# A minibinder against an LmbE family deacetylase

A tryptophan, the largest of the side chains, sits on one of the target's helices, flanked along the sequence by glycine and methionine. The target is an LmbE family N-acetylglucosaminyl deacetylase from Actinomycetota, and the binder is a helical protein of 94 residues. The structures and binding effects described here all come from computation, and none has been measured.

Target sequence: MAGRAGVTHAKGRWGGAVSSGQKPVAEDARVTDVSVPVGNPRPDDEIERVLAIVAHPDDIDFGGAGTVAKWTRAGIEVSYCIVTDGQAGGFEPDRDRAEMPAVRRAEQTTAAEHVGVHDLHFLGYEDGSVEPTRELIRDLVRVIRQVRPHRLLGQSPERNWSRLPVSHPDHMATAEATVRAFYPAAGNPYAFPELEADGLKAWDVGELWMMEHPERNHYVDITDVYDAKLAALMSHASQHQNPDGLPTMIQGWMRENAATAGFPEGHLAEPFTVIRLR

Starting binder: SPWQFLVRLFDLLAKLFGGDESSEEKAQQFLAFLDRHHPRAFNPDISDEELEEIARDAAREVNEERRERGLIESDDDEIDADDAVEAMREAYRR

Predicted starting complex, target first:
């Protein structure tokens, strides 16, 4: 599931037959075990526009706000598409208050400003009930054709069993719809002829970056933009009972990511799974 | 958001581990251990008995890791297993 941390029990190649520690079994296992290609994203200076698509407010900020800050500081135009308003979330006794959608949209908008994002699309789907319907896929294709991104940032359709909360059903459904929009729907003029009739022409997106995927193939060093990420996370005030602890929690995970990536000690990283079509 | 559960668990761990500056480090190390070794701890349907077993195992193993790194000089530097159990049970309560 999440990496191979739980795999010592489930070493499939073990099959009970061979315990050949003398061979470079780890090398052979890595070669035969690659289900996600080596990450090879286009250089940022070839990218003009990125669209991020997630299920709930704050999902982007936890998964990739540092990376987004690096992109916008490099001159890339980044847009957000948030499928729900996160209206069922939180620790408040009254989750059904009519004002929560407006609160969450305002918080996400403030968070986005901290990382240089000013174009946000809120789809208004019901939190907790997202399905990868034709309607959702069409709405995502609409935003893709409006933005015309060279890169999508999304969530993973592959469940992360080691950290099940990040594979919330809404995340799974949004990720599946995103992948279908990414390929083949956005680039196929016949998939949604009503969008073509409205002047939204087919558009091919060259690469997909997935947050929360259990098999990471690309790491971004976010040490120099960490303060922007933290400011973005802190903007979600309705979601944090004790904001003072947030830096320690986040830095701990990002230091582990940086160590895995081989970055210098003390660095912070965000992990991704990058699939490049072009 | 699904992230809210993880933040809430961290806050409860840090509070119950002592509420001082080192308690946040203990809480982060405890969460990281769960992430690496006990994915079932994040299953919302986990039984109270299994949750307790996981919490006690994580406290023991994190204390051993901290001891190996020279981070434990007194009993106050250790994670109390009863506190870990209480924090995890509280995080699952709504």
């Amino acid at each position: 599931m999440a990496g191979r941390a739980g795999v010592t029990h489930a070493k499939g190649r073990w099959g009970g037959a061979v315990s050949s520690g003398q061979k470079p079994v780890a090398e052979d296992a890595r070669v035969t075990d690659v289900s996600v290609p080596v990450g090879n994203p286009r250089p940022d200076d070839e990218i003009e526009r990125v669209l991020a698509i997630v299920a709930h407010p704050d999902d982007i900020d936890f998964g990739g706000a540092g990376t987004v800050a690096k992109w916008t500081r490099a001159g890339i135009e980044v847009s957000y598409c948030i499928v729900t308003d996160g209206q069922a979330g939180g620790f408040e006794p009254d989750r059904d208050r009519a004002e929560m959608p407006a609160v969450r949209r305002a918080e996400q908008t403030t968070a986005a400003e901290h990382v240089g994002v000013h174009d946000l699309h809120f789809l208004g789907y019901e939190d907790g009930s997202v399905e990868p319907t034709r309607e959702l896929i069409r709405d995502l294709v609409r935003v893709i054709r409006q933005v015309r991104p060279h890169r999508l940032l999304g969530q993973s359709p592959e469940r992360n069993w080691s950290r099940l909360p990040v594979s919330h059903p809404d995340h799974m459904a949004t990720a599946e719809a995103t992948v279908r929009a990414f390929y083949p729907a956005a680039g196929n003029p016949y998939a949604f002829p009503e969008l073509e009739a409205d002047g939204l022409k087919a558009w091919d997106v060259g690469e997909l970056w997935m947050m929360e995927h259990p098999e990471r193939n690309h790491y971004v060093d976010i040490t120099d933009v960490y303060d922007a990420k933290l400011a973005a996370l802190m903007s979600h005030a309705s979601q944090h009972q004790n904001p003072d602890g947030l830096p320690t929690m986040i830095q701990g995970w990002m230091r582990e990511n940086a160590a895995t990536a081989g970055f210098p000690e003390g660095h912070l990283a965000e992990p991704f799974t990058v699939i490049r079509l072009r | 958001s699904p992230w809210q559960f993880l933040v809430r668990l961290f806050d409860l761990l840090a509070k119950l581990f002592g509420g001082d500056e080192s308690s946040e480090e203990k809480a982060q190390q405890f969460l990281a251990f769960l992430d690496r070794h006990h994915p079932r701890a994040f299953n919302p349907d986990i039984s109270d008995e299994e949750l307790e077993e996981i919490a006690r195992d994580a406290a023991r193993e994190v204390n051993e890791e901290r001891r190996e790194r020279g981070l434990i000089e007194s009993d106050d530097d250790e994670i109390d297993a009863d506190d870990a159990v209480e924090a995890m049970r509280e995080a699952y309560r709504r």

The tryptophan is W253, and the binder's W3, L6 and L31 start out against it. Binder helix 1 also meets the target's F62, M249 and N242, while helix 2 runs past T248 and G252 and forms salt bridges with R163 and E256. The binder loop that follows reaches the target's S162 and P165.

Every mutation is in the binder, and each trial is compared with the current lead, at first the starting design. Residues numbered above 94 belong to the target, and lower numbers are the binder's unless stated otherwise.

## Trial 1: F10H/E24A

F10H/E24A leaves predicted binding about where it was. In helix 1, histidine keeps the phenylalanine's contacts with G245 and M249 but loses T248. In helix 2, alanine still touches T248 but cannot make the glutamate's hydrogen bond. The binder shifts, bringing Q28 to M249 and taking W3 off V166. The hydrogen bond seems dispensable, though compensation could hide its loss. Neither mutation is kept.

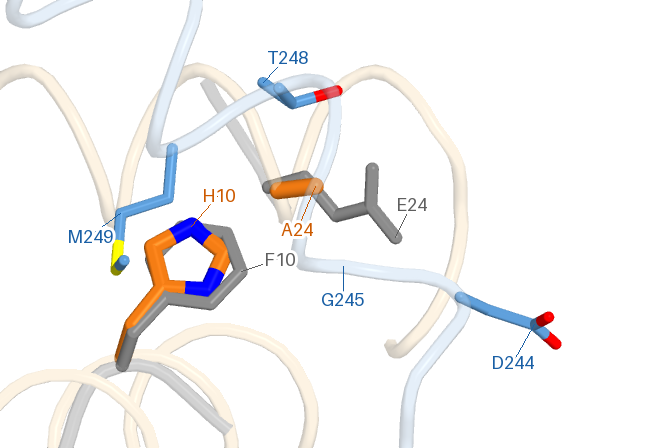
F10H/E24A beside target D244, G245, T248 and M249, with old side chains gray, new ones orange and target residues blue. Dashes in these pictures mark polar contacts in a single prediction; the text goes by what most predictions agree on, which may be fewer bonds.

## Trial 2: R36N/F42K

The R36N/F42K variant is predicted to bind more weakly. In the current lead, R36 on helix 2 pairs with E256, and F42 in the loop rests against P165. The variant cannot be placed reliably, so its contacts are unknown. Asparagine lacks the charge for a salt bridge, and lysine trades a ring for a positive charge near R163. Either could be responsible, and both are dropped.

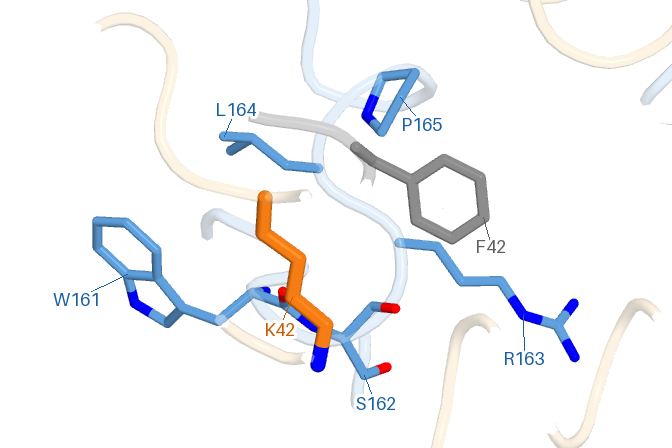
F42K beside target W161, S162, R163, L164 and P165.

## Trial 3: E25D/L31Q

Together, E25D and L31Q are computed to be unfavorable. Both lie in helix 2, where E25 only grazes T248 and L31 leans on W253. No trustworthy binding arrangement emerges for the variant. I suspect the polar amide replacing leucine beside the tryptophan, but aspartate is also a poorer helix former than glutamate. The starting design remains the current lead.

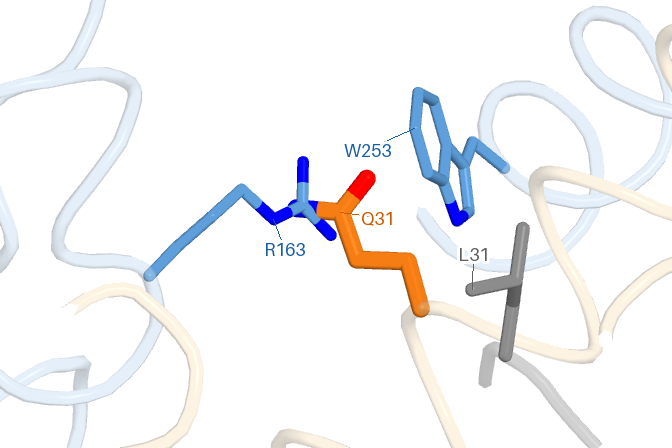
L31Q beside target R163 and W253, with the variant laid onto the earlier design's pose.

## Trial 4: E24Y

With E24Y alone, the binder is predicted to bind far more tightly. Tyrosine gives up the hydrogen bond to T248 and lies across D244, G245 and T248. Glycine leaves room on a helix surface, which a flat ring can plausibly cover, and the mutation also removes a negative charge near D244. Alanine removed that charge in trial 1 without a net gain, which points toward the ring, although F10H complicates the comparison.

The binder moves, separating W3 from V166 and F10 from T248 and breaking the hydrogen bond from S1 to the target's D58. This variant becomes the current lead.

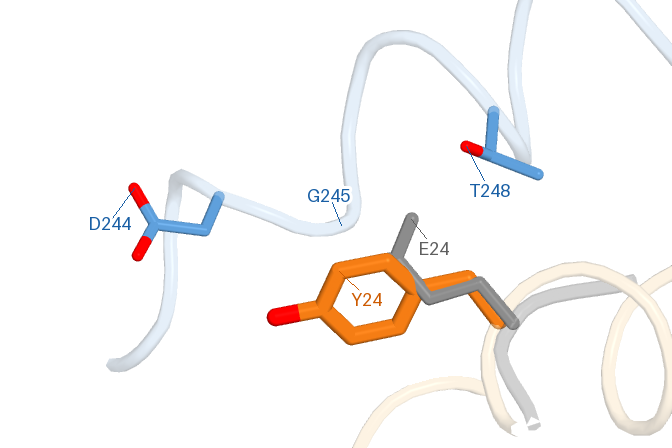
E24Y beside target D244, G245 and T248.

## Trial 5: F42Y

F42Y is predicted to weaken binding. The loop's ring keeps P165 and adds L164. At the binder's N-terminus, S1, P2 and W3 pick up the target's D58, H56 and D59, respectively, while D35 on helix 2 leaves W253. The new hydroxyl may be awkward in nonpolar surroundings, but the contacts do not clearly explain the result. Phenylalanine stays.

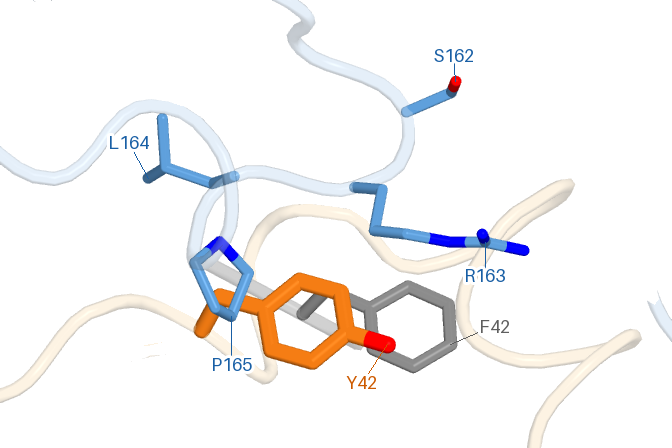
F42Y beside target S162, R163, L164 and P165.

## Trial 6: L31F/P39E

For L31F/P39E, the computed effect is unfavorable. L31 only brushes W253 in the current lead, and phenylalanine makes fuller contact, while glutamate touches S162 as proline did. W3 gains W253 and the target's D59, S1 regains the target's D58, and D35 loses W253. Removing proline may loosen the loop, or the larger ring may displace its neighbors. The pair is discarded with the cause unresolved.

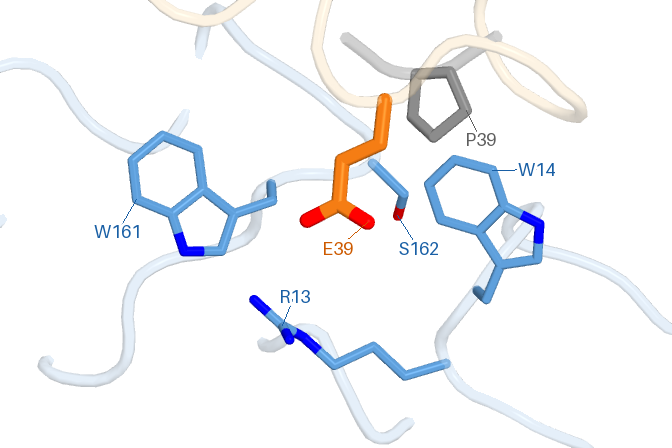
P39E beside target R13, W14, W161 and S162.

## Trial 7: P2F/D35N

The binder carrying P2F/D35N is predicted to bind more tightly. At the start of helix 1, proline touched P165, V166, H168 and H171. Phenylalanine leaves the histidines, contacts R163, P165, V166 and W253, and forms a backbone-to-backbone hydrogen bond with P165. Unlike proline, it has a backbone NH to donate.

On helix 2, asparagine replaces the salt bridge to R163 with hydrogen bonds, including one involving backbone, and stays against W253. As the binder resettles, W3 and L6 gain W253 and A32 reaches E256. Fuller enclosure of the tryptophan may explain the gain, but the credit belongs to the pair, and both are carried forward.

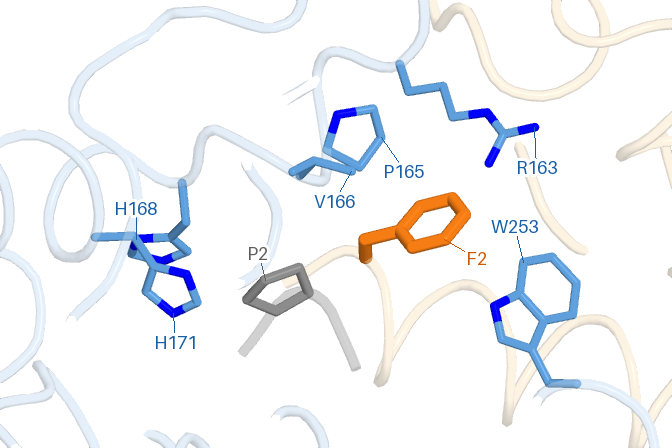
P2F beside target R163, P165, V166, H168, H171 and W253.

## Trial 8: V7E/Q28M

V7E/Q28M is computed to be favorable. On helix 1, valine touched M249 and the target's F62. Glutamate lets go of the phenylalanine, keeps M249 and reaches H240 to form a hydrogen bond. On helix 2, glutamine touched G252, whereas methionine spans M249, G252 and W253. A flexible nonpolar chain should suit that patch, as a carboxylate suits a histidine donor. Their shares cannot be separated, and both enter the current lead.

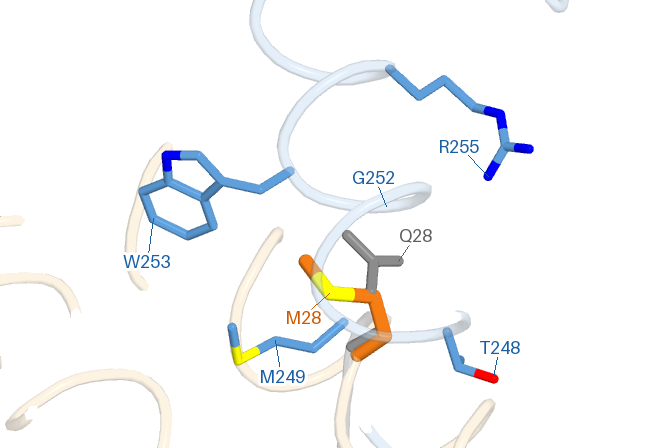
Q28M beside target T248, M249, G252, W253 and R255.

## Trial 9: I79V

I79V makes no appreciable difference to predicted binding. The position is in a binder loop, and neither residue has a lasting contact with the target. Trimming one carbon there appears harmless, and the current lead stands.

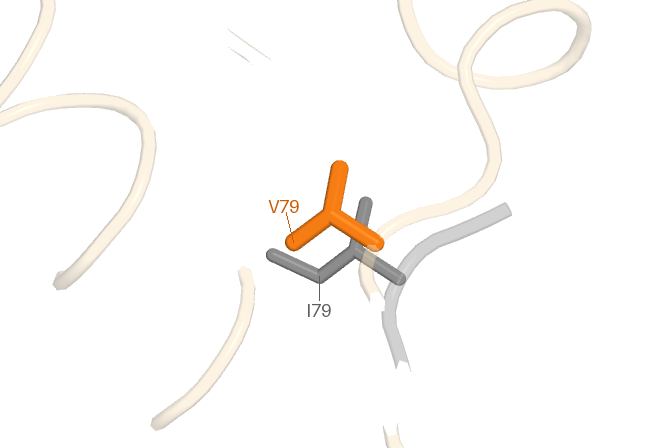
I79V, with no target residue close enough to be drawn.

## Trial 10: D11N/F33A

The computed effect of D11N/F33A is roughly neutral. D11 on helix 1 hydrogen-bonds to N242, which asparagine hardly reaches. Position 33 on helix 2 does not engage the target with either side chain. P44 gains L164, while E7 packs less against H240 and N43 loses hydrogen bonds to the backbone of S162 and L164. These polar losses seem tolerable, but the pair is not kept.

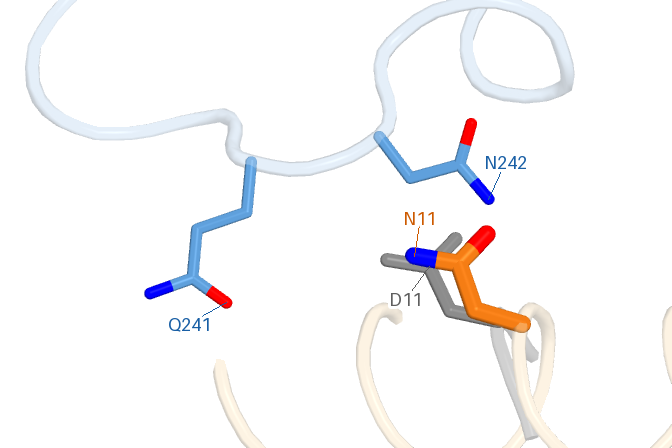
D11N beside target Q241 and N242.

## Trial 11: E7S/N35D

Binding is predicted to be weaker with E7S/N35D. Serine keeps M249 but loses H240 and its hydrogen bond, presumably for lack of reach. Aspartate restores the salt bridge to R163 and still touches W253. The loss at H240 may be the cost, or a charge beside the tryptophan may be less welcome than an amide. A restored salt bridge is not enough here, and E7 and N35 stay.

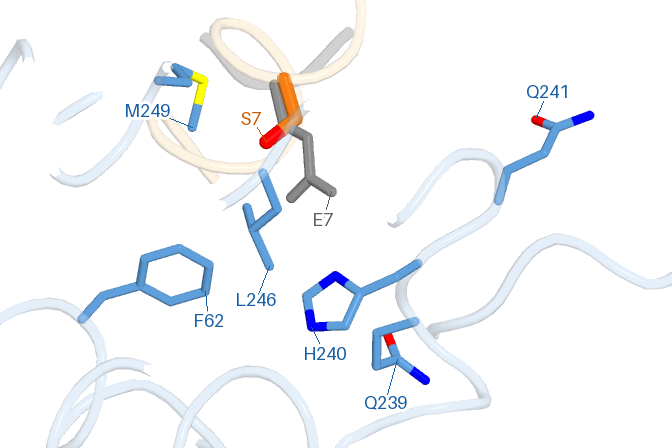
E7S beside target F62, Q239, H240, Q241, L246 and M249.

## Trial 12: D11N

On its own, D11N leaves computed binding essentially unchanged. The hydrogen bond to N242 again gives way to a glancing contact. This isolates the bond better than trial 10 did and suggests it is worth little, perhaps because water can satisfy both partners. D11 remains.

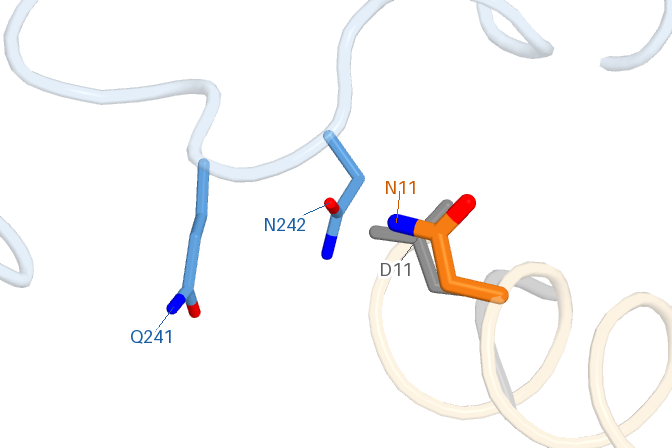
D11N beside target Q241 and N242.

## Trial 13: A32L/F33A

A32L/F33A is predicted to bind about as tightly as the current lead. Leucine on helix 2 keeps alanine's contact with E256 and adds W253, while position 33 stays out of the interface. W3 gains M254 and P44 gains L164, but L6 loses M249. The gains and the loss may offset each other, and neither mutation is adopted.

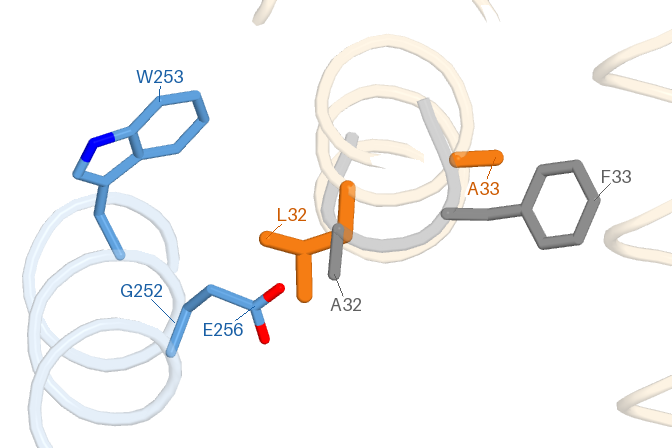
A32L/F33A beside target G252, W253 and E256.

## Trial 14: A32L

By itself, A32L is also computed to be neutral. Leucine again touches W253 and E256, while M28 gains T248 and D11 loses its hydrogen bond to N242. The tryptophan may already be covered well enough that another nonpolar neighbor adds little. Alanine is retained.

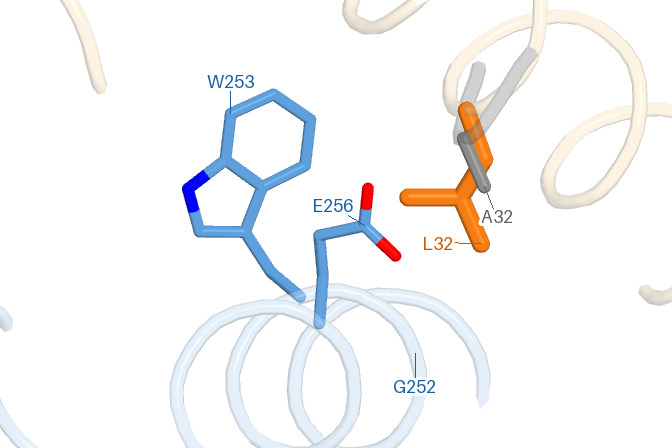
A32L beside target G252, W253 and E256.

## Trial 15: D11N/Q29E

Predicted binding holds steady with D11N/Q29E. N11 again only skims N242, and position 29 on helix 2 has no persistent target partner, charged or not. As in trial 10, P44 gains L164 while N43 loses its bonds to the S162 and L164 backbone, so this loop appears able to rearrange at little cost. The current lead is unchanged.

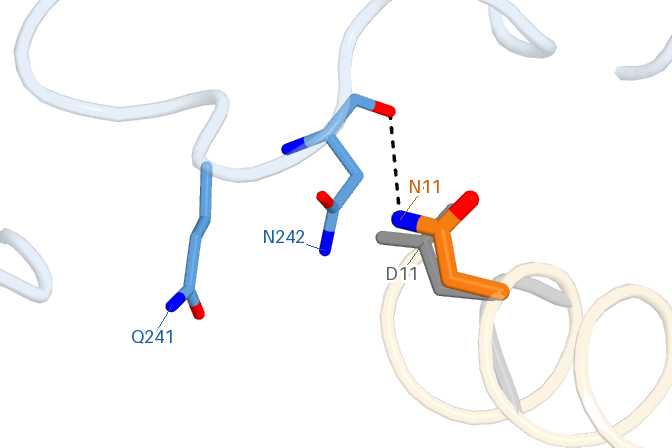
D11N beside target Q241 and N242.

## Trial 16: E64R/I79V

E64R/I79V has no clear effect on predicted binding. Neither position 64 in helix 3 nor position 79 in its loop engages the target, before or after. Even a charge reversal appears to matter little outside the interface, and the pair is set aside.

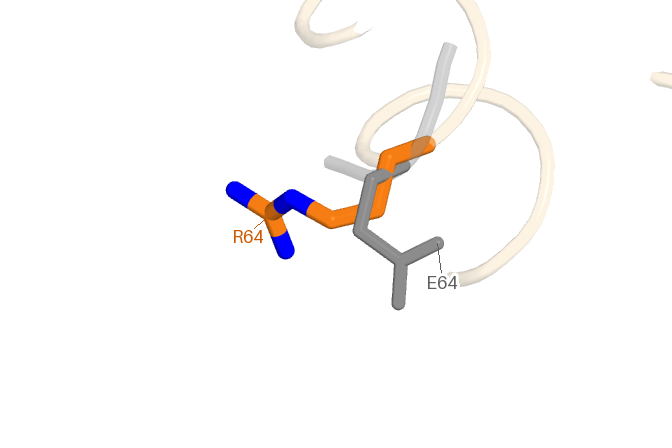
E64R, with no target residue close enough to be drawn.

## The resulting design

The best design is the one from trial 8, carrying P2F/V7E/E24Y/Q28M/D35N. It is predicted to bind far more tightly than the starting binder, and its interface is modelled with confidence.

Final binder: SFWQFLERLFDLLAKLFGGDESSYEKAMQFLAFLNRHHPRAFNPDISDEELEEIARDAAREVNEERRERGLIESDDDEIDADDAVEAMREAYRR

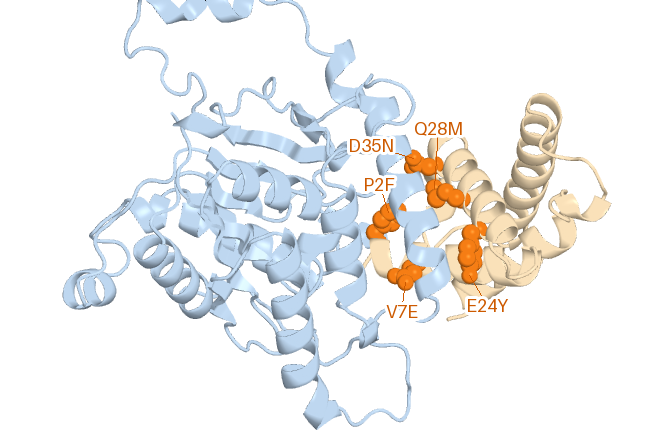
The whole final complex, with the target pale blue, the binder pale orange and side chains that differ from the start as orange spheres.

## What this target wants

The predictions favor broad, largely nonpolar coverage of the target helix from D244 to W253. The clearest preference is tyrosine at binder position 24, lying over G245. Around W253, the favored design places aromatic rings at 2, 3 and 42, leucine at 6 and methionine at 28, while F10 covers G245, T248 and M249. W3, L6 and F10 appear in the modelled interface, but none was tested alone.

Among polar groups, the predictions favor glutamate at 7, long enough to reach H240, and a neutral amide at 35 beside R163, with R36 left to pair with E256. The evidence for these, as for F2 and M28, comes from paired mutations.

Tyrosine at 42 is disfavored, as are the combinations R36N/F42K, E25D/L31Q, L31F/P39E and E7S/N35D. The hydrogen bond at 11, extra bulk at 32 and the changes tried at 29, 33, 64 and 79 make little computed difference. Added contacts alone do not ensure tighter predicted binding, even when they are with W253.